Side-chain edits in a minibinder directed at an isochorismatase-like protein

The target was an isochorismatase-like domain-containing protein from Pseudomonadota, possibly represented here by a single domain. The site was largely helical, formed by one stretch that included two arginines and another near the C-terminus, with neighbouring loops at its edges.

Target sequence: MSHILPAHVQQRIESKRGSCPVHAQFAARHTAVLVIDMQCYYASRIAGIDAIVPRIQQLCDTLRGRGATVVWLMNTLERDGVDLWPAYHAGFFDAAAALEHRRGLASGSAGHALIDGLQRDARDPVIEKTRFSAFAPGSSVLADVLAARQIDNLLITGVATNVCCESTARDAMMRDYRVAIVSDATAAVTPEDHVNGLSTLASCFADVVTSTEVVARLIQG

The starting design was a 64-residue helical minibinder: GVDFSASAAEISEQPEFVELADEFFDTGDKEGLKELIEEMIEYFEDEGNEENAANYQALLDSLQ

The two are predicted to dock like this:
Amino acid sequence: MSHILPAHVQQRIESKRGSCPVHAQFAARHTAVLVIDMQCYYASRIAGIDAIVPRIQQLCDTLRGRGATVVWLMNTLERDGVDLWPAYHAGFFDAAAALEHRRGLASGSAGHALIDGLQRDARDPVIEKTRFSAFAPGSSVLADVLAARQIDNLLITGVATNVCCESTARDAMMRDYRVAIVSDATAAVTPEDHVNGLSTLASCFADVVTSTEVVARLIQG
Amino acid sequence: GVDFSASAAEISEQPEFVELADEFFDTGDKEGLKELIEEMIEYFEDEGNEENAANYQALLDSLQ
């Protein structure tokens, strides 16, 4: 809902493009719902993650039934004992925290697994990514999977709003995807981080929408 | 109540629609939302709005 965005953000948007959304509607068959990093590692680390679980599940089930693609993006920072992002772990963590982070998001680990309450369908692509953005060089095969399915509309869900969701949404917009971020199906470490991420995206990168708006007005058969 | 003569965007913002949709998204209880969508489909069919009727029929089908 527009009231989640600070008044000055809403005024800037309205000043620039009026009150209309950038993307009035999406064709379901050309739309992917990206479910970003909804993994056990984050269950105790992201405020509000439990609240978005049922909303993500219902959104995915509904949109899959309309012909949209549901893509599960799995943050993966270690494989076969190899650190997949050593510069990040060396620069932003002390040694113990780095080890905890990479092992918590290692392929095959308990932390890597999908959070309880979400259930994939066998048709859904499951894609590992090694950077915040799923589109960053070397991060994932997302762009190839989307192109193969003629996807040009993306709905962003998952965690964290201001990190992996934001990075992916910004890159997607710059690749000419139409992007909406689902405000009640994303969460960040704090509510302030959540609003900051949405505010950045709203100005130039994505529509900020609720799950209700997605199903009621944005997704077409 | 919901004013079905409003645009699809305006309908999706009306309190009763939002309440029933939130119940579905929070709990999975879709019966109220399905009943409202059925009423919307009838309205759009009576008005000759084939595009909206088909779109909401597809939404209804996805909730089965």

All structures were predicted, and every effect on binding was computed from the modelled interfaces rather than measured. Each step was applied to the baseline, the best design up to that point, and compared with it.

In the starting model, the binder's second helix placed F25 against target R55, Q58, L59, S211 and V215, with a hydrogen bond between its backbone and that of R55. Binder D22 and D26 formed salt bridges to the same arginine, while binder F17, A21 and F24 lay against the target nearby. On the binder's fourth helix, N55 hydrogen-bonded to target R66, Y56 to the backbone of target A216, and L59 rested on target V215.

With the first step, S12->T/G32->A/N55->D, affinity for the target was predicted to decrease. Binder S12, on the first helix, had only grazed the target, whereas threonine settled against target A216 and I219. Position 32, on the third helix, made no lasting contact in either form. D55 lost the asparagine's hydrogen bond to target R66 and merely brushed target I219, so its new charge found no partner. Binder F17 also moved from target T212 and A216 to V215. The loss could not be assigned to any one edit.

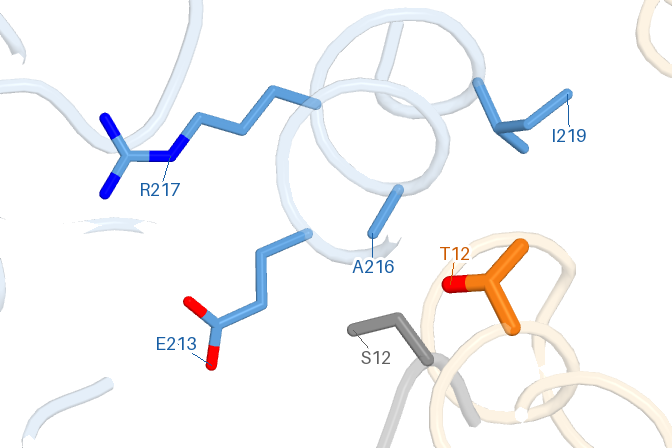
The S12->T edit near target E213, A216, R217 and I219, with the old side chain in gray, the new one in orange and target residues in blue. Each close-up shows one of several predicted models, with close polar atoms joined by dashes; the discussion ignores those that don't recur across predictions.

Our model suggested that N55->D/L59->W greatly hindered recognition of the target. Both edits lay on the fourth helix, replacing the amide that bonded to target R66 with an acid, and the leucine on target V215 with a much larger ring. The complex could not be modelled reliably, so their new contacts were unknown. The baseline was kept.

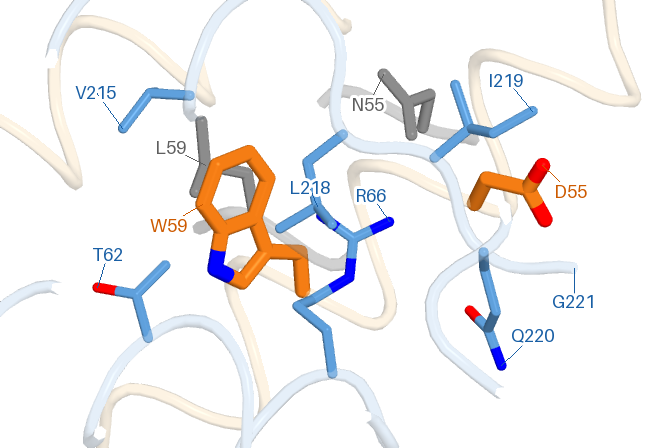
The N55->D/L59->W edits near target T62, R66, V215, L218, I219 and Q220.

Relative to the baseline, S12->T alone seemed to disfavor complex formation. The threonine, one methyl group larger than serine, lay against target A216, and binder Y56 and L59 reached target I219. However, binder F17 traded target A216 for V215, and Y56 lost its hydrogen bond to the A216 backbone. These losses may have outweighed the added packing, and the edit was not retained.

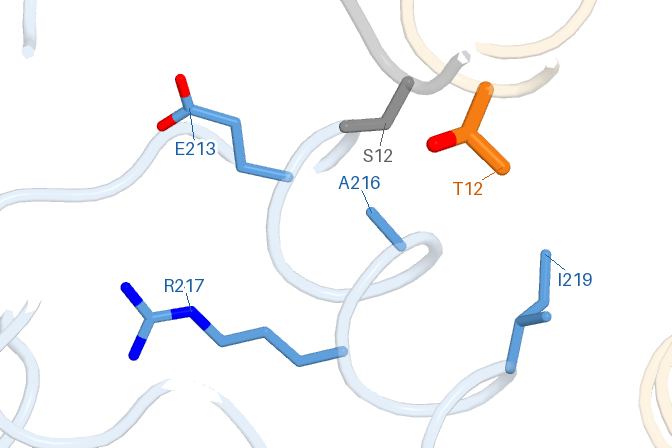
The S12->T edit beside target E213, A216, R217 and I219.

In the case of G32->A/N55->D/L59->W, affinity was expected to increase, and this design became the baseline. The binder shifted on the target. Where leucine had touched only target V215, W59 spread across target T62, R66, V215 and L218, a patch of nonpolar groups suited to a broad ring. D55 replaced a neutral hydrogen bond to target R66 with a salt bridge, leaned on I219 and bonded to the Q220 backbone. Binder Y56 added hydrogen bonds to the target backbone at V215 and L218, and binder M40 met target A216.

A32 did not itself engage the target, yet it was the only difference from the second step. Alanine favors helices more than glycine does and may have steadied the third helix, allowing the other two edits to seat. Since A32 and D55 had also been present in the first step, that pair did not guarantee a gain.

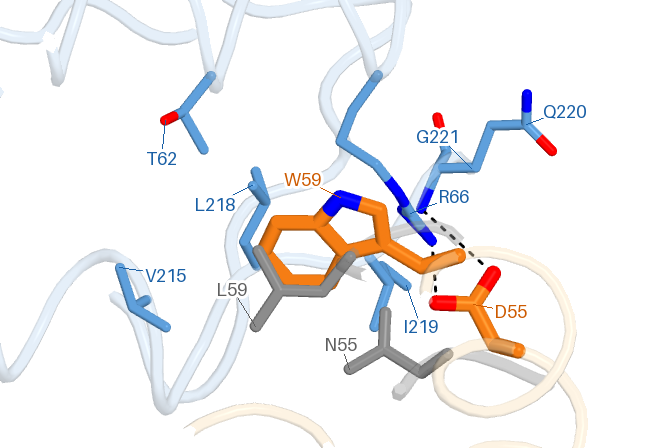
The N55->D/L59->W edits among target T62, R66, V215, L218, I219 and Q220.

The model indicated that D55->G/W59->D severely impaired recognition, and it gave no trustworthy placement of the binder. Glycine removed the side chain that had paired with target R66, while aspartate put a small, charged group where tryptophan had covered target V215 and L218. Either change could plausibly have been responsible.

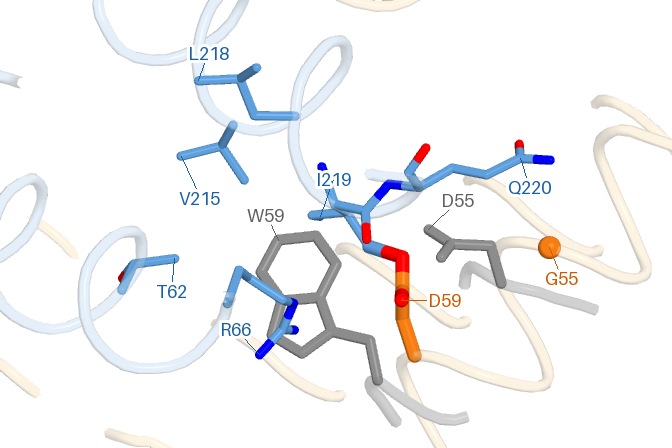
The D55->G/W59->D edits near target T62, R66, V215, L218 and I219.

Compared with the baseline, E13->M appeared to disfavor complex formation strongly. Binder E13, on the first helix, had lain against target M1 and hydrogen-bonded to its backbone. Methionine kept the packing, but its nonpolar side chain did not replace the bond. The backbone hydrogen bond between binder F25 and target R55 also disappeared, suggesting that the disturbance reached well beyond the edited position.

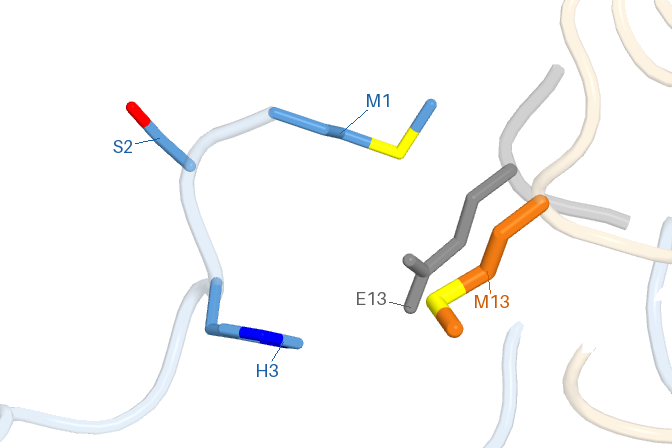
The E13->M edit beside target M1, S2 and H3.

With A9->G/E13->R/L33->V, predicted affinity fell sharply, and no dependable complex emerged. Binder A9 had only skimmed target M1, as binder L33 had target T62. Arginine reversed the charge of the residue that bonded to the target's N-terminal backbone, while glycine and valine are both poorer helix formers than the residues they replaced. These possible causes could not be separated in this step.

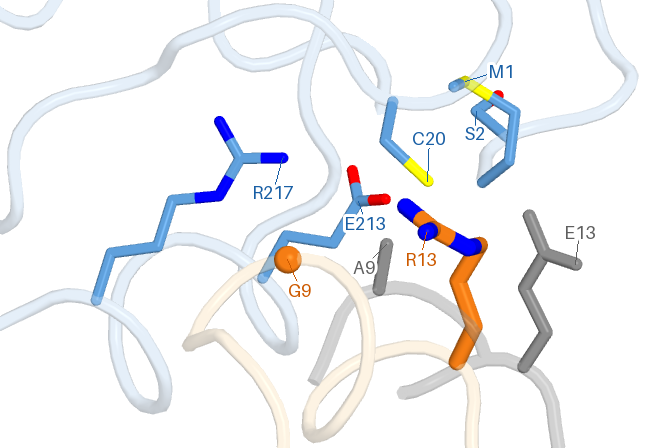
The A9->G/E13->R edits with target M1, S2, C20, E213 and R217.

The modelling suggested that S12->L/Y56->F was highly detrimental to recognition, leaving the binder's position uncertain. Leucine introduced a bulky hydrophobic group where serine had rested on the acidic target E213. Phenylalanine preserved the ring that had lain on target L218 but lacked the hydroxyl of Y56, a residue that had hydrogen-bonded to the target backbone at V215, A216 and L218. Loss of that polar anchoring was a reasonable explanation, although it was not tested alone.

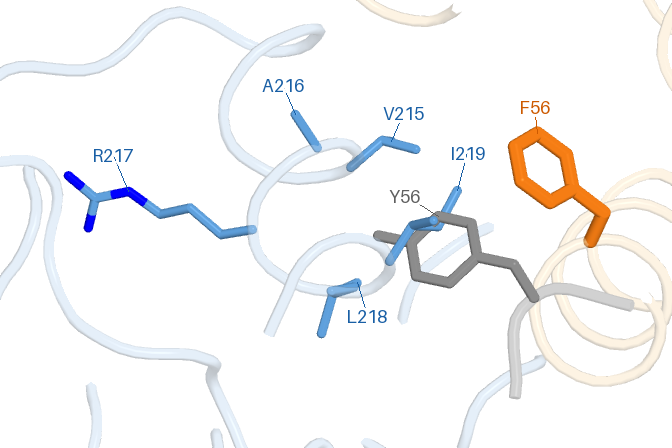
The Y56->F edit beside target V215, A216, R217, L218 and I219.

Against the baseline, the reversion D55->N seemed to make complex formation far less favorable, and the binder could not be placed with any certainty. Asparagine is nearly the same size as aspartate but is neutral, so it could not keep the salt bridge to target R66. This single edit implied that the charge mattered alongside A32 and W59, even though asparagine had been accommodated in the starting pose.

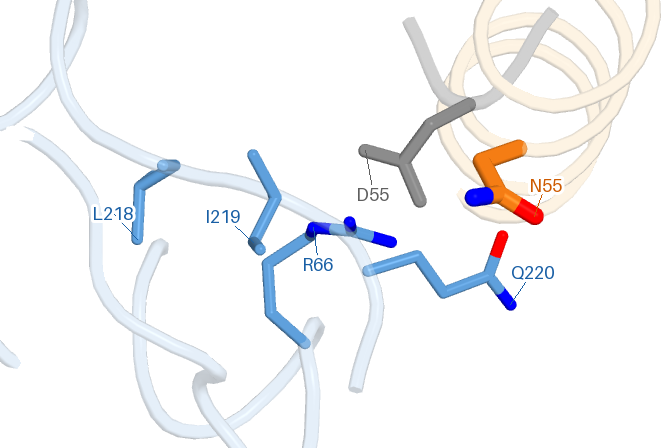
The D55->N edit near target R66, L218, I219 and Q220.

Following S12->T/F25->L/Y56->F, affinity was expected to drop steeply, and the predicted complex was unreliable. Besides enlarging the residue next to target E213, the step again removed the Y56 hydroxyl and exchanged the F25 ring for a smaller, branched chain. Leucine might have filled the space among target R55, Q58, L59 and V215 less well, but its share of the loss was unknown.

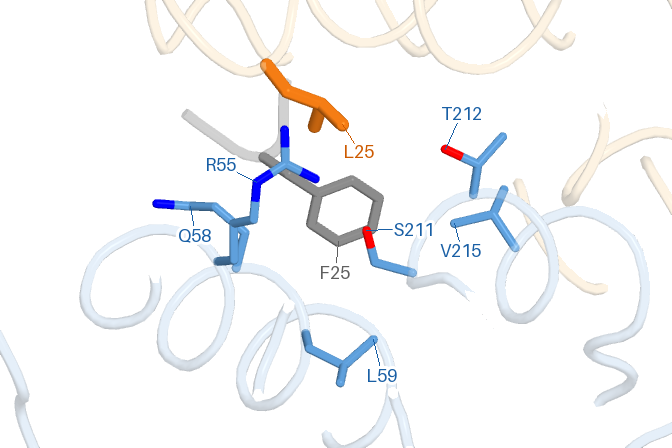
The F25->L edit, overlaid on the earlier design's pose, among target R55, Q58, L59, S211 and V215.

Our model suggested that L33->V by itself greatly weakened recognition, with no credible binding mode remaining. Binder L33 had made only glancing contact with target T62, so the contacts did not explain the result. The shorter, beta-branched valine may have disturbed the third helix or its packing within the binder.

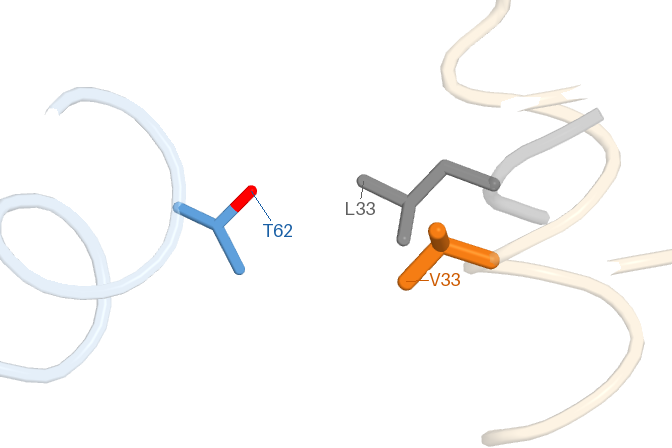
The L33->V edit near target T62.

Relative to the baseline, L33->I/D55->S also appeared to disfavor complex formation heavily, and no reliable geometry was obtained. Isoleucine kept the size of leucine but, like valine, branched next to the backbone. Serine was short and uncharged and could not form a salt bridge with target R66. Both edits echoed earlier single substitutions, so either might have sufficed.

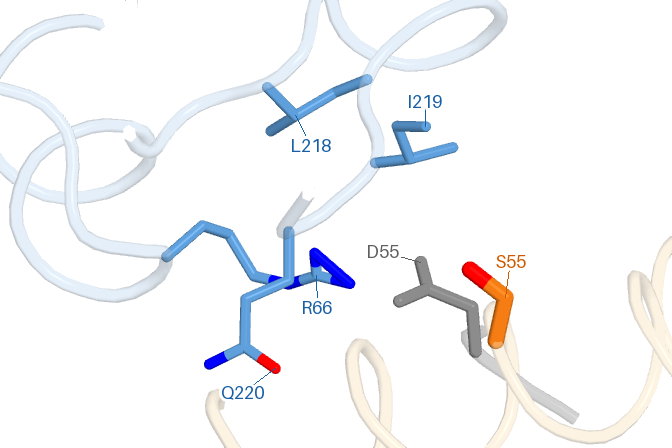
The D55->S edit, superimposed on the earlier design's pose, near target R66, L218, I219 and Q220.

For F17->T/W59->F, a large decrease in affinity was predicted, and the arrangement of the two chains was unresolved. Threonine removed the ring that had rested on target T212, and phenylalanine offered less surface than tryptophan to the patch between target T62 and L218. Reduced packing on two helices at once probably contributed, though neither edit was isolated.

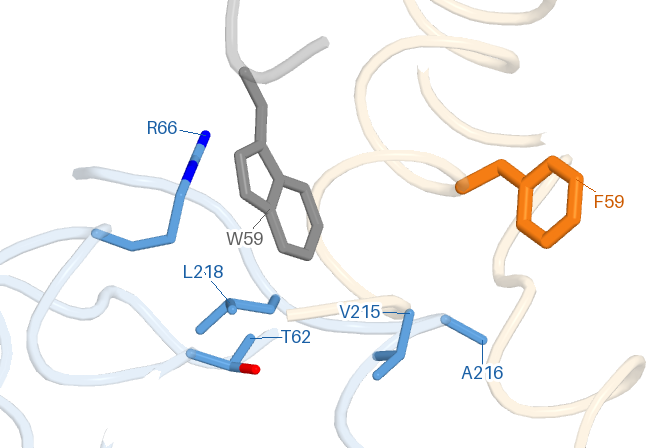
The W59->F edit, overlaid on the earlier design's pose, with target T62, R66, V215, A216 and L218.

According to the model, F25->N badly hindered recognition, and no convincing complex was found. Asparagine placed a small polar amide where the ring had met target L59 and V215 and the flanking R55, Q58 and S211. Although the hydrogen bond at this position came from the backbone, the side chain was probably needed to hold it in place.

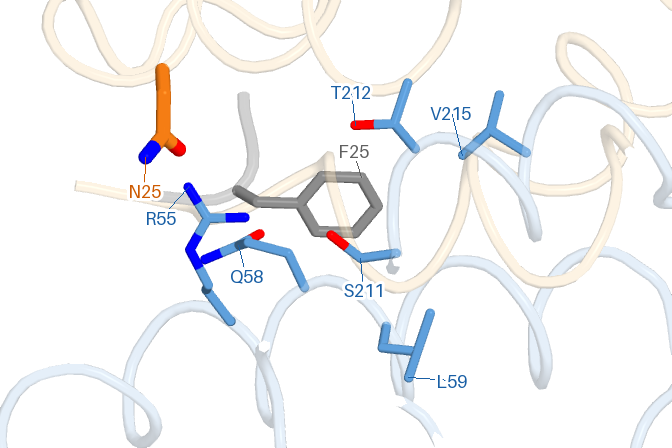
The F25->N edit, superimposed on the earlier design's pose, among target R55, Q58, L59, S211 and V215.

Compared with the baseline, S12->T seemed to favor complex formation, and it was carried forward. Serine had touched target E213, while threonine kept that contact and also reached target T212, with no contacts lost elsewhere. In the starting design, the same edit had met target A216 and was unfavorable. The value of the extra methyl group therefore appeared to depend on how the binder sat.

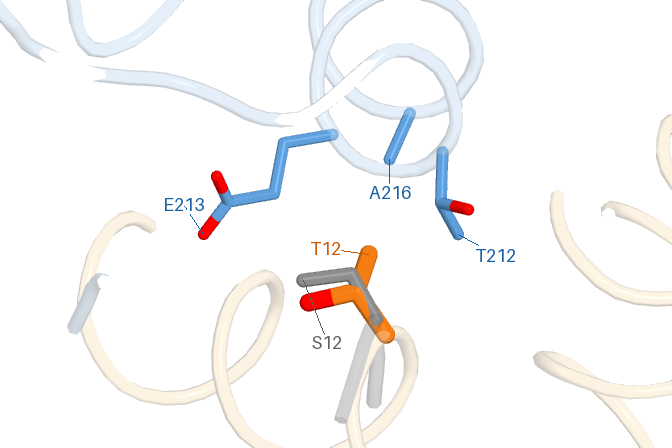
The S12->T edit beside target T212, E213 and A216.

With D3->E/E39->Q, affinity was predicted to increase, and both edits were retained. The first lengthened an acidic side chain in the binder's N-terminal loop, and the second removed a negative charge from its third helix. Neither position contacted the target consistently before or after, so the contacts did not account for the gain.

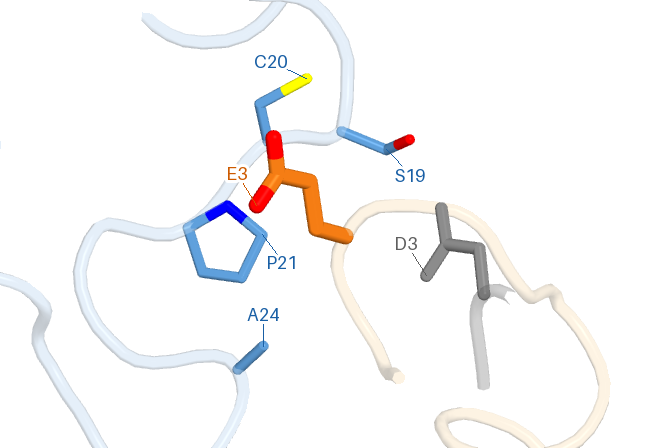
The D3->E edit, with the old binder laid onto the new pose, and target S19, C20, P21 and A24.

That step produced the best design overall, which carried D3->E/S12->T/G32->A/E39->Q/N55->D/L59->W. Its predicted binding was far better than that of the starting design, and its interface was modelled with confidence.

Final sequence: GVEFSASAAEITEQPEFVELADEFFDTGDKEALKELIEQMIEYFEDEGNEENAADYQAWLDSLQ

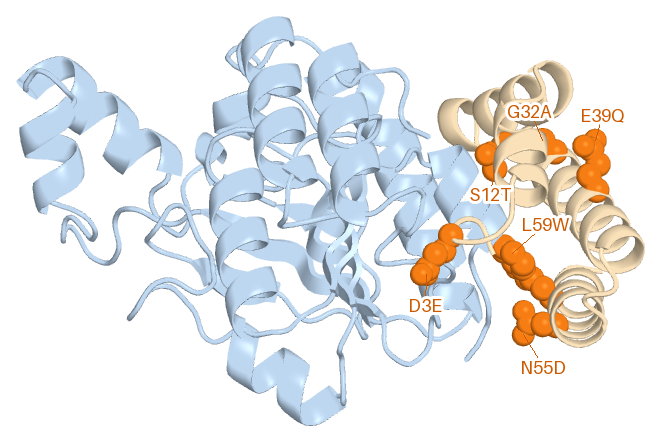
The whole final complex, with the target in pale blue, the binder in pale orange and side chains that differ from the start as orange spheres.

Taken together, the predictions favored a binder with two anchoring regions. On the second helix, these were an aromatic F25 against target L59 and V215, the acidic D22 and D26 paired with target R55, and supporting packing from F17, A21 and F24. On the fourth helix, they favored a negative charge at position 55 for target R66, a tyrosine at 56 to hydrogen-bond to the target's C-terminal backbone, and a large tryptophan ring at 59, although the last two were never edited alone. Threonine at binder position 12 helped only in the shifted pose, and alanine at 32 appeared to support that pose indirectly. The predictions argued against neutralizing binder D55, shrinking the aromatic anchors or making them polar, replacing E13 with methionine, and putting beta-branched residues at position 33.